The target here was an Hpt domain-containing protein from the bacterium Pseudorhodobacter. Hpt domains are known for passing phosphoryl groups along bacterial signalling pathways.

Target sequence: MKPKICTLKPLQNYKMLNFLAQIRMTGKAWVNNVRVAMIDWGRVRELRDEIGTEDFAEVVQLFLEETDEVAEKIRSAMPERDIESALHFLKGSALNLGFRELASMCQVGEKSAAMGQFETIDLNQVIAIYEKSKSAFDIGQKAESAA

The site is mostly helical. It mixes acids (Asp55, Glu58, Glu65, Glu66) with nonpolar residues (Leu47, Ile51, Val59, Leu62, Phe89) and the polar Ser93 and Asn96. Near the target's start, Pro3, Ile5 and Leu8 add a looser nonpolar patch.

The binder was a helical minibinder of 94 residues.

Starting binder sequence: DARRVMRALLREALELVEELENVSERRKRFLTRVLRRMASPDAEDRRRAFKAAIFLTEIILMQSRDPRDEELIEAILFLVEAHQELQEEEDDDD

Folding the sequences together gives this model.
């Protein structure tokens, strides 16, 4: 089994948390590629509580629309001169809405772009993580609304 | 008085939002709407608007790569916080 660097801090339930702690799914040893919530739901709930559900919904809509636009530019063969700015933008949105894995990946890519090391940046993976995060976010939001 | 200063602070912040060059129109409209709600007669609405204004301003600052806009955004943040300090003083007099 080959380790992959794509770990989330899964917080779905106590049973899953204990399982992950037992395996020591950290970045220093190796990690399984687990599609678990890539979202800091504590941050999401805190933000929603602070600004109210109406403003929060508008923030989420704005974030997703703007991030979708950047993702489409990346899919359309983004020129190297724009990569640092695109990753910087994605990182900011991700950090503030709790998209933790996306934020970490954008941070690494942004630093590489700043050093001119564009060959080390996997933009397809950035898009893939964004799409997975967006799906996880949508599912989790619906679950909290039903509760 | 405090109310007159508070209105002047928000008016200045609204003017600075319009001066931002590398911030999307959607963000400017949202921030403008939120800033105006900081003067709402409803105390709960004012509190939520303040939190939203801080959140939006901090995101815009974090994502900015234009030093001129960054100075304007920092000024907006200062004006929003100053308004909130005066608002909290007015609320304590109740």
């Amino acid at each position: 089994m080959k380790p992959k660097i794509c770990t989330l801090k899964p917080l779905q339930n106590y049973k899953m948390l204990n399982f992950l702690a037992q395996i020591r799914m950290t970045g220093k040893a190796w990690v399984n590629n687990v599609r678990v919530a890539m979202i800091d739901w504590g941050r999401v709930r805190e933000l929603r509580d602070e600004i109210g559900t109406e403003d929060f919904a508008e923030v989420v809509q704005l974030f997703l629309e703007e991030t979708d636009e950047v993702a489409e530019k990346i899919r359309s063969a983004m020129p190297e001169r724009d990569i640092e700015s695109a990753l910087h933008f994605l990182k900011g949105s991700a950090l503030n809405l709790g998209f933790r894995e996306l934020a970490s990946m954008c941070q690494v890519g942004e630093k590489s772009a700043a050093m001119g090391q564009f060959e080390t940046i996997d933009l397809n993976q950035v898009i893939a993580i964004y799409e997975k995060s967006k799906s996880a976010f949508d599912i989790g939001q619906k679950a909290e609304s039903a509760a | 008085d405090a109310r007159r200063v508070m209105r002047a602070l928000l008016r200045e912040a609204l003017e600075l939002v319009e001066e931002l060059e590398n911030v999307s129109e959607r963000r400017k409209r949202f921030l403008t709407r939120v800033l105006r709600r900081m003067a709402s007669p409803d105390a709960e609405d004012r509190r939520r608007a303040f939190k939203a204004a801080i959140f939006l301003t901090e995101i815009i600052l974090m994502q900015s790569r234009d030093p001129r806009d960054e100075e304007l955004i920092e000024a907006i943040l200062f004006l929003v916080e100053a308004h909130q300090e005066l608002q909290e003083e007015e609320d304590d007099d109740d």

Its helix 2 set arginines 26, 27, 33 and 37 against the target's acids, with Phe30 among them. Its helix 3 laid Phe55, Ile59 and Met62 along the surface from Leu47 to Asn96. Structures and outcomes alike were computed, not measured: each design was judged on its modelled complex and how well the interface scored. Each one was built on the baseline, the best design so far.

## Design 1

Computationally, the binder carrying phenylalanine 55 to tyrosine and methionine 62 to glutamine was predicted to bind favorably compared with the baseline. It became the new baseline. Both positions sit on helix 3. Tyr55 kept its predecessor's packing against the target's Leu47, Val59 and Asn96. At 62, the binder's backbone kept its hydrogen bond to His88, while methionine's packing on Gly92 and Asn96 gave way to a hydrogen bond between Gln62 and Asn96. A polar side chain probably suits that asparagine, though the two mutations were never separated.

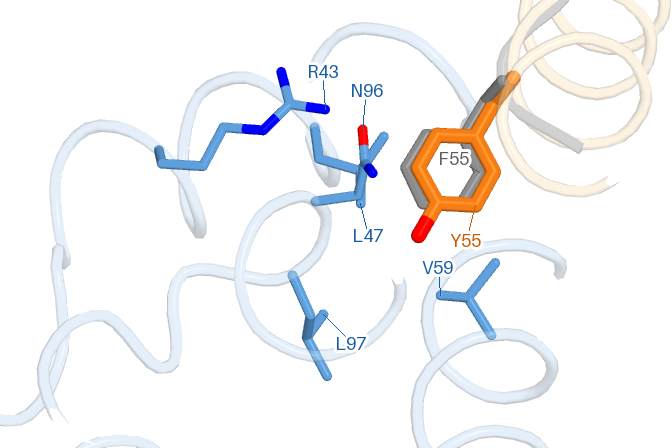
Phenylalanine 55 to tyrosine, with target residues Arg43, Leu47, Val59, Asn96 and Leu97; the old side chain is gray, the new one orange and the target blue. These views use one predicted model apiece and draw its polar contacts as dashes; the discussion ignores those that don't recur across predictions.

## Design 2

Re: arginine 48 to histidine and alanine 82 to asparagine on this binder, the model expected it to bind the target more tightly. Both mutations were carried forward. Arg48, on helix 3, had packed on the target's Ile51; His48 packed on Ile51 and Gly52. The binder's neighboring Lys51 also came to rest on Ile51. Residue 82, on helix 4, had no steady target contact before or after. The smaller, aromatic histidine may simply fit this patch better than a long arginine, but the share owed to Asn82 is unknown.

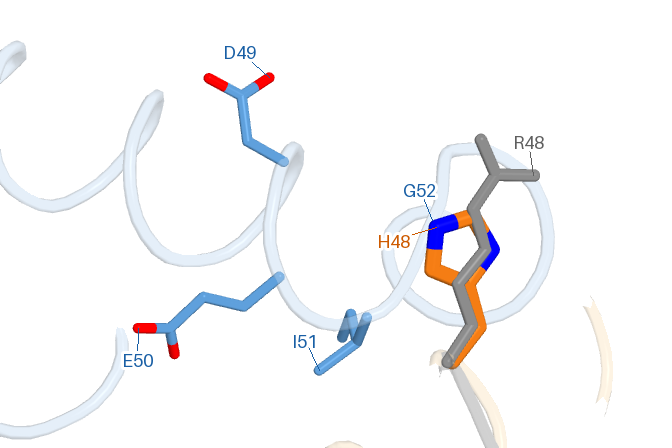
Arginine 48 to histidine, with target residues Asp49, Glu50, Ile51 and Gly52.

## Design 3

The binder bearing isoleucine 54 to leucine and glutamate 81 to phenylalanine was predicted to stick to the target about as well as the baseline, which therefore stayed in place. Glu81, on helix 4, had only grazed the target's Leu8, whereas Phe81 packed on Lys15, Met16 and Phe19. Leu54, on helix 3, picked up Phe19, where isoleucine had held nothing steadily. The binder also shifted, and its Glu58, Leu61 and Gln62 reached Ile23. All that extra contact brought no clear predicted gain, and the contacts don't say why.

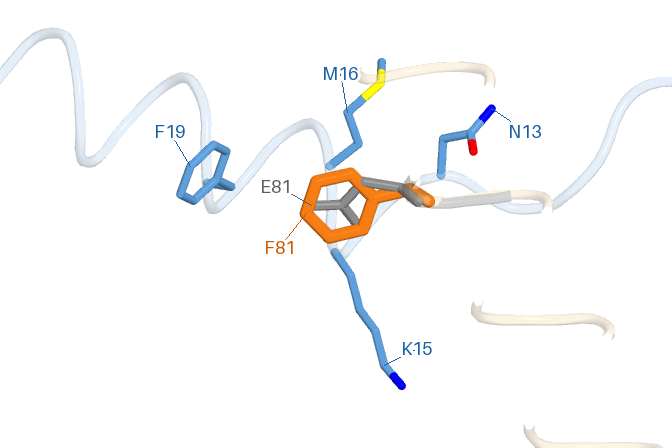
Glutamate 81 to phenylalanine, with target residues Asn13, Lys15, Met16 and Phe19.

## Design 4

Threonine 57 to leucine and glutamate 58 to lysine, when placed in the baseline, shifted predicted binding to the target unfavorably, and by a large margin. The baseline was kept. Both residues lie on helix 3. Glu58 had packed on the target's Leu8, and Lys58 held nothing steadily; residue 57 touched nothing in either form. The pose moved, so the binder's Phe30 lost Asp55 while Ser24 and Arg27 gained contacts with Glu66. Losing the hold on Leu8 may have contributed, but the contacts can't divide the blame between the two mutations.

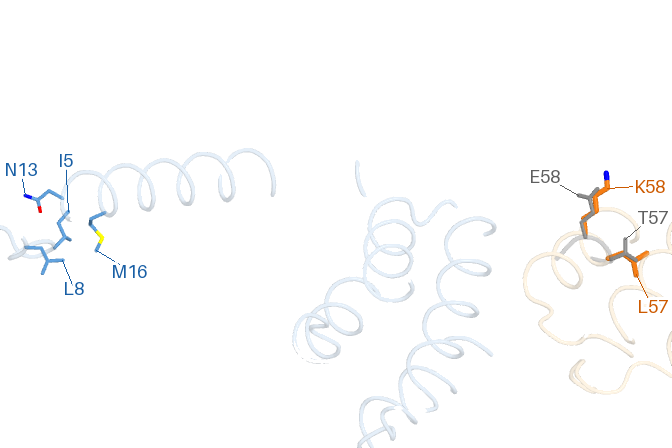
Glutamate 58 to lysine and threonine 57 to leucine, with target residues Ile5, Leu8, Asn13 and Met16.

## Design 5

Leucine 77 to arginine and glutamate 85 to arginine on the binder: predicted binding was far down against the baseline, which stayed unchanged. Both sit on helix 4. Leu77 had packed on the target's Leu8, one nonpolar side chain against another, and Arg77 made no steady contact. Residue 85 had none in either form. The pose shifted, and a new hydrogen bond from the binder's Ser24 to Glu66 did not make up the difference. A charged arginine is probably a poor stand-in for leucine beside Leu8, although Arg85 came along with it.

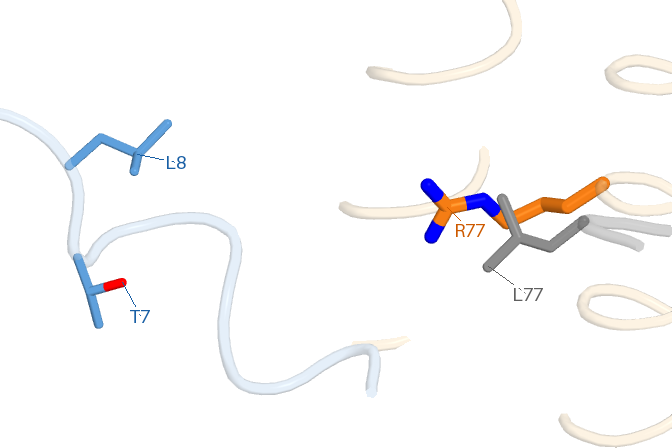
Leucine 77 to arginine, with target residues Thr7 and Leu8.

## Design 6

With alanine 8 to arginine and glutamate 85 to aspartate in place, the target was predicted to be engaged about as well as by the baseline, so nothing was carried forward. Residue 8 is on helix 1 and residue 85 on helix 4. Neither had a steady target contact before the change or after it, though the pose moved somewhat. The near-level result fits two positions that sit away from the working interface, and Asp85 kept the negative charge of the glutamate it replaced.

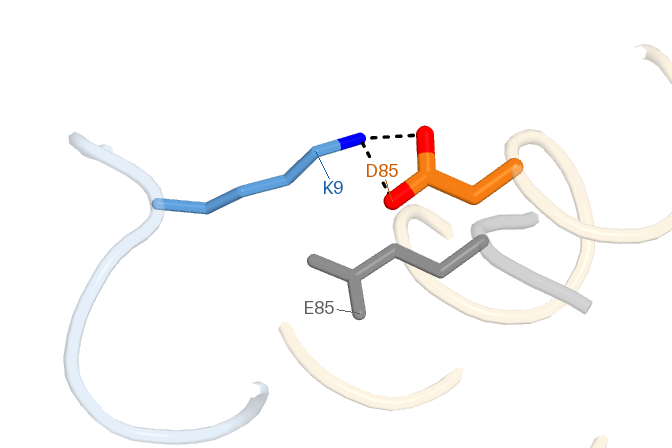
Glutamate 85 to aspartate, with target residue Lys9.

## Design 7

Computationally, the binder carrying phenylalanine 30 to arginine and glutamine 63 to glutamate was predicted to bind very unfavorably compared with the baseline, which remained. Phe30, on helix 2, had packed on the target's Asp55, Glu58 and Val59. Gln63, on helix 3, had packed on Phe89, with its side chain hydrogen-bonded to Phe89's backbone and to Ser93. The model could not place the altered binder reliably, so there are no new contacts to read. One likely factor is that arginine cannot replace phenylalanine's nonpolar bulk against Val59, even with acids close by.

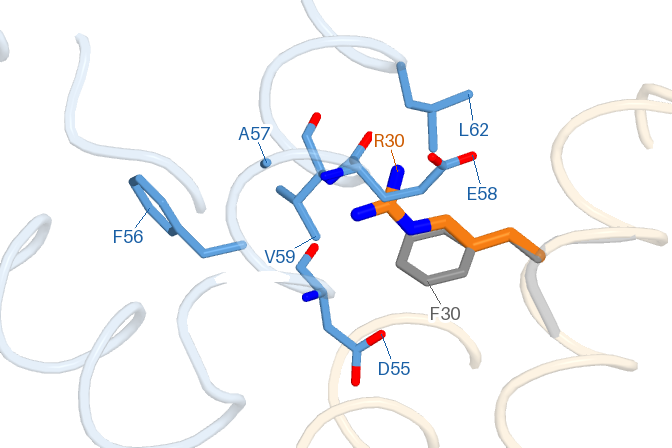
Phenylalanine 30 to arginine, with target residues Asp55, Phe56, Ala57, Glu58, Val59 and Leu62.

## Design 8

Re: alanine 49 to lysine and arginine 65 to lysine on this binder, the model expected it to bind the target much more loosely. The baseline stood. The direct contacts were slim throughout. Residue 49, on helix 3, brushed Asp55 in both forms; in the loop after that helix, Arg65 had grazed Ser85 and Lys65 grazed His88. The larger changes lay elsewhere: as the pose shifted, the binder's His48 left Ile51 and Gly52, and Phe30 left Asp55. Arg26 and Arg27 gained packing on Glu66. Why so small a local change came with so large a drop is not clear from the contacts.

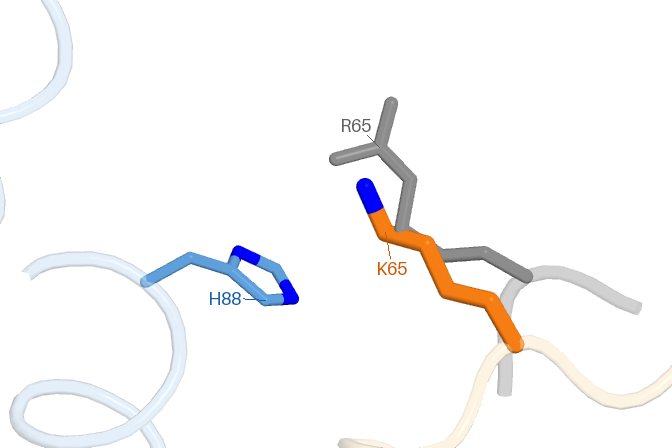
Arginine 65 to lysine, with target residue His88.

## Design 9

The binder bearing leucine 61 to aspartate and glutamate 81 to leucine was predicted to stick to the target far worse than the baseline, so neither mutation was kept. Leu81, on helix 4, packed on the target's Leu11, where glutamate had only skimmed Leu8. Residue 61, on helix 3, made no steady contact in either form. With the pose shifted, the binder's Arg27 lost Phe89 and Lys51 lost Ile51, while Ile54 gained Phe19 and Phe78 gained Leu8. Leu61 may matter to the binder's own packing, which a charge would disturb, but the target contacts cannot show that.

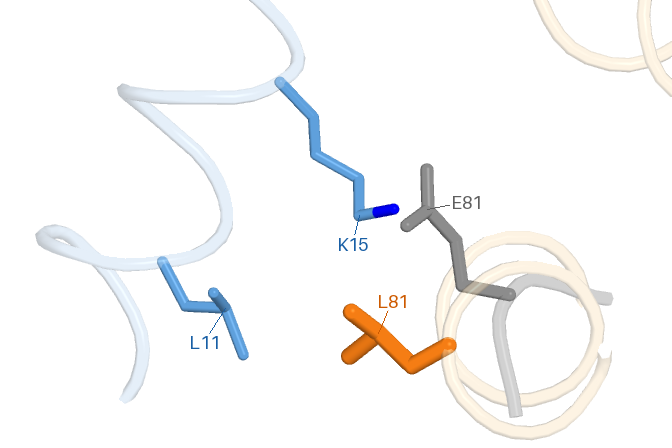
Glutamate 81 to leucine, with target residues Leu11 and Lys15.

## Design 10

Arginine 27 to glutamate and glutamate 58 to aspartate, when placed in the baseline, shifted predicted binding to the target unfavorably, again by a lot. The baseline held. Arg27, on helix 2, had formed a salt bridge with the target's Glu66 and packed on Leu62 and Phe89. Glu58, on helix 3, had packed on Leu8. No dependable pose came back for the changed binder. Glutamate at 27 would put a negative charge where the target is already negative, which is a plausible cause, with Asp58's part unresolved.

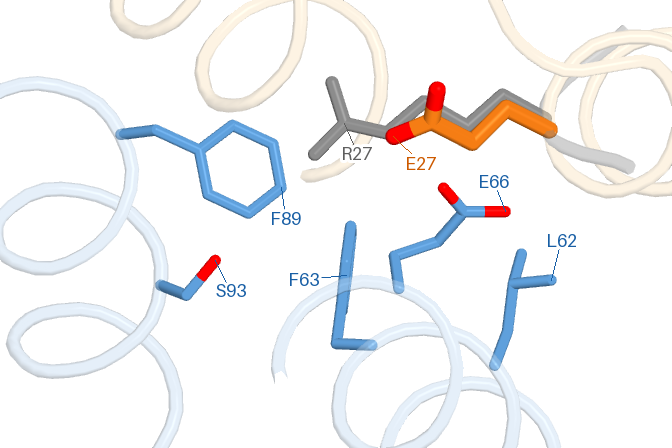
Arginine 27 to glutamate, with target residues Leu62, Phe63, Glu66, Phe89 and Ser93.

## Design 11

Phenylalanine 30 to leucine and leucine 61 to glutamate on the binder: predicted binding was far down against the baseline, which did not change. On helix 2, Leu30 kept the target's Glu58 and Val59 but gave up Asp55. On helix 3, residue 61 still touched nothing steadily. In the shifted pose, the binder's Arg27 exchanged Phe89 for Glu66, Ser24 hydrogen-bonded to Glu66, and Tyr55's side chain hydrogen-bonded to the backbone of Asn96. Leucine is smaller than phenylalanine and not aromatic, which may have cost something, but Glu61 is an equally open suspect.

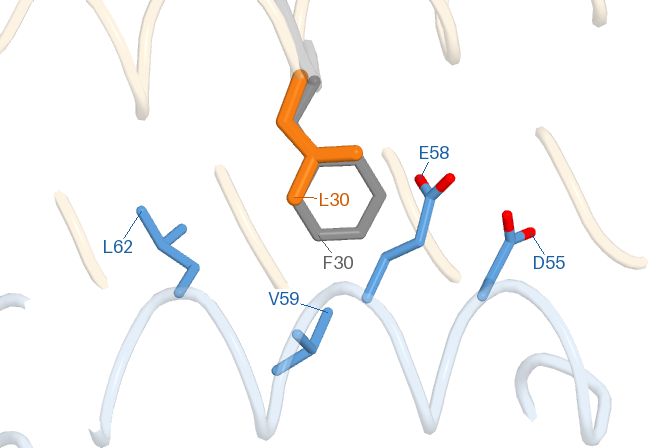
Phenylalanine 30 to leucine, with target residues Asp55, Glu58, Val59 and Leu62.

## Design 12

With tyrosine 55 to asparagine and glutamate 88 to phenylalanine in place, the target was predicted to be engaged about as well as by the baseline, and the baseline stayed. On helix 3, Asn55 still packed on the target's Leu47 and gained a hydrogen bond to Asn96, but let go of Val59. The binder's Gln62 lost its own hydrogen bond to Asn96. Phe88, on helix 4, reached nothing, like the glutamate before it. The polar contact gained may roughly have offset the packing lost.

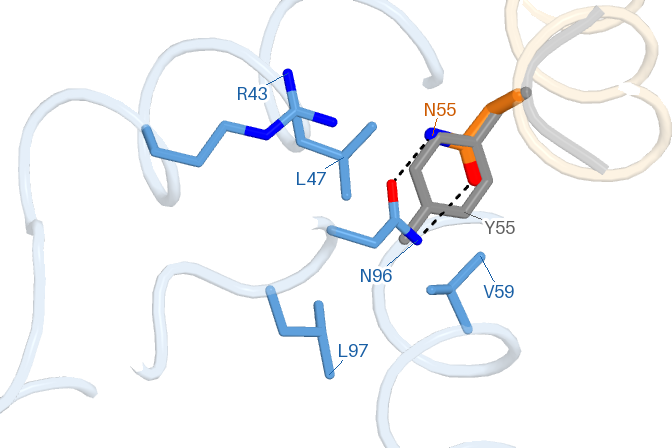
Tyrosine 55 to asparagine, with target residues Arg43, Leu47, Val59, Asn96 and Leu97.

## Design 13

Computationally, the binder carrying glutamate 74 to leucine and glutamate 81 to phenylalanine was predicted to bind unfavorably compared with the baseline, which was retained. Both are on helix 4. Glu74 had packed on the target's Pro3, and Leu74 packed on Leu20 instead. Phe81 met Lys15, Met16 and Phe19, as it had in Design 3. The pose shifted, bringing the binder's Ile54 and Glu58 onto Phe19. Since Phe81 had come out level beside a different partner, Leu74 draws some suspicion, but it was never tried alone.

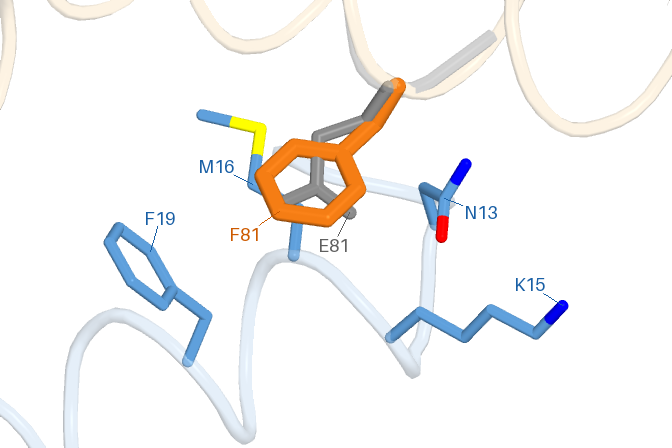
Glutamate 81 to phenylalanine, beside leucine 74, with target residues Asn13, Lys15, Met16 and Phe19.

## Design 14

Re: arginine 26 to proline and glutamate 88 to tryptophan on this binder, the model expected it to bind the target more loosely. The baseline remained. Arg26, on helix 2, had made salt bridges with the target's Glu58 and Glu65 and packed on Leu62. Pro26 kept only a slight touch on Leu62. Trp88, on helix 4, found no steady contact, and the pose shifted. Proline carries no charge to answer those two acids, which probably explains at least part of the decline.

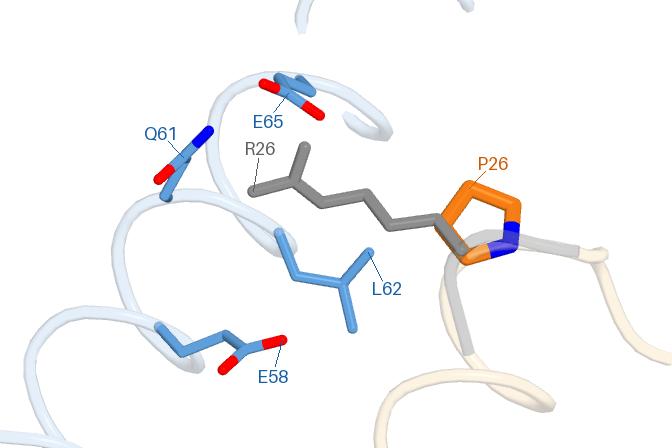
Arginine 26 to proline, with target residues Glu58, Gln61, Leu62 and Glu65.

## Design 15

The binder bearing lysine 51 to tyrosine and glutamate 81 to isoleucine was predicted to stick to the target worse than the baseline, so it was set aside. On helix 3, Tyr51 kept Lys51's packing on the target's Glu50 and Ile51 and added Phe19. On helix 4, Ile81 packed on Leu11. The shifted binder also brought Phe50 to Met16, Ile54 to Phe19 and Tyr55 to Ile23. Contacts rose while the prediction fell. Tyrosine lacks lysine's positive charge beside Glu50, which may be part of it.

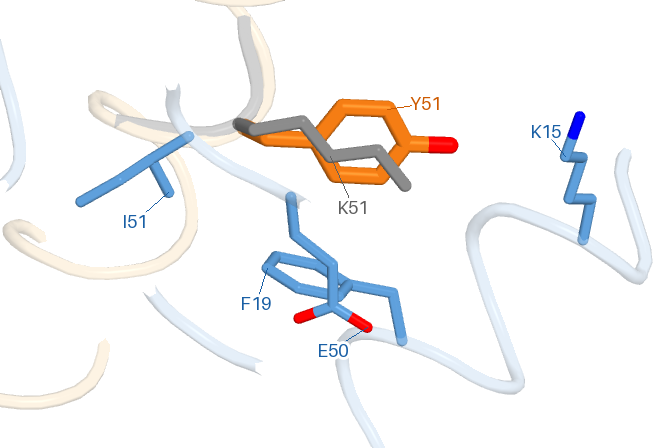
Lysine 51 to tyrosine, with target residues Lys15, Phe19, Glu50 and Ile51.

## Design 16

Lysine 51 to tyrosine and glutamine 63 to leucine, when placed in the baseline, shifted predicted binding to the target unfavorably and strongly. The baseline was untouched. Both are on helix 3. This time Tyr51 kept Glu50 but not Ile51. Leu63 packed on Phe89 and Glu66, but both of Gln63's hydrogen bonds, to Phe89's backbone and to Ser93, were gone. The pose shifted, and the binder's Arg26, Arg27 and Ala52 each lost a nonpolar contact. Leucine's side chain cannot hydrogen-bond, a likely part of the cost.

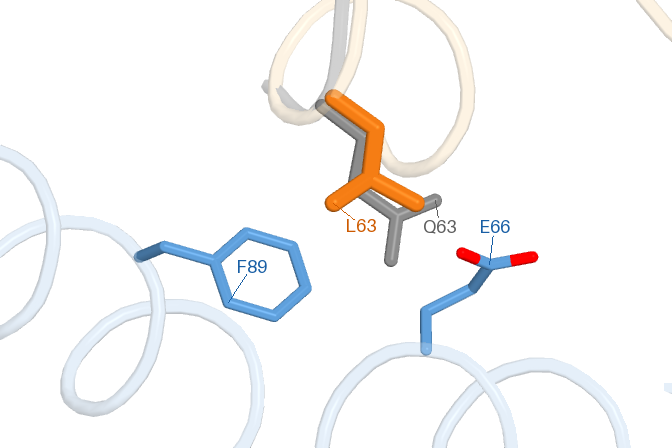
Glutamine 63 to leucine, with target residues Glu66 and Phe89.

## Design 17

Arginine 37 to alanine and glutamate 81 to serine on the binder: predicted binding was down against the baseline, which was kept. On helix 2, Arg37 had held a salt bridge with the target's Asp55, and Ala37 held nothing. On helix 4, Ser81 lost even glutamate's faint touch on Leu8. In the shifted pose, the binder's Arg33 formed a salt bridge with Asp55, yet the prediction still fell. Removing a positive charge from this acidic stretch is a reasonable explanation, with Ser81's share unknown.

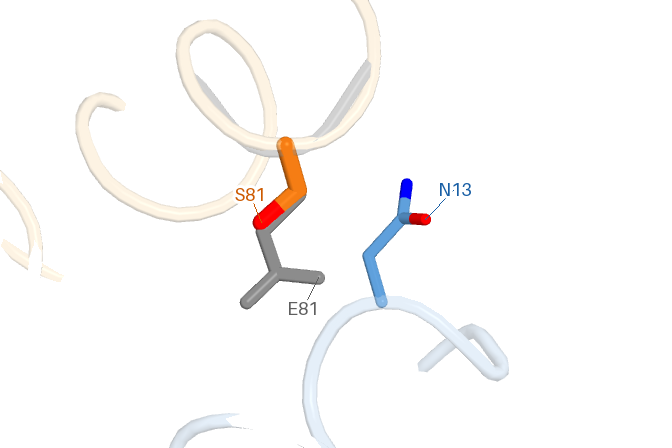
Glutamate 81 to serine, with target residue Asn13.

## Where it ended

The best design overall was the one from Design 2, carrying Tyr55, Gln62, His48 and Asn82. It was predicted to bind far better than the starting binder, with a confidently modelled interface. Whether it binds in reality is unknown.

Final binder sequence: DARRVMRALLREALELVEELENVSERRKRFLTRVLRRMASPDAEDRRHAFKAAIYLTEIILQQSRDPRDEELIEAILFLVENHQELQEEEDDDD

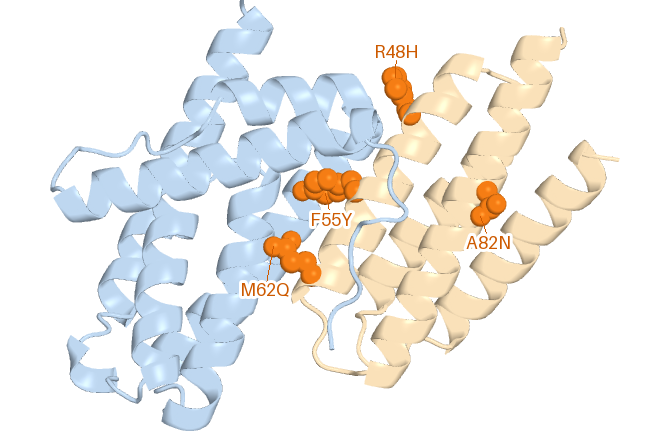
The whole final complex, with the target in pale blue, the binder in pale orange and the side chains that differ from the start as orange spheres.

## What this target wants

The predictions favor a positively charged helix 2. Arginines at 26, 27 and 37 face the target's Glu58, Glu65, Glu66 and Asp55, and every design that replaced one fell, always with a second mutation present. Among them, Phe30 seems best left large and aromatic, since arginine and leucine there both came with steep drops.

On helix 3, they favor histidine at 48 against Ile51 and Gly52, lysine at 51 beside Glu50, and glutamine at 62 near Asn96. Glutamine at 63 can hydrogen-bond with Phe89's backbone and Ser93, which neither glutamate nor leucine matched. Position 55 is more forgiving: tyrosine and asparagine came out about level.

On helix 4, leucine at 77 suits Leu8, and glutamate at 74 and 81 is the safer choice. Nonpolar residues at 81 gained contacts but never a better prediction. The things to avoid are negative charge facing the target's acids, charge at 61 despite its lack of target contact, and counting new contacts as progress. Because mutations came in pairs, each of these lessons is a lean, not a proof.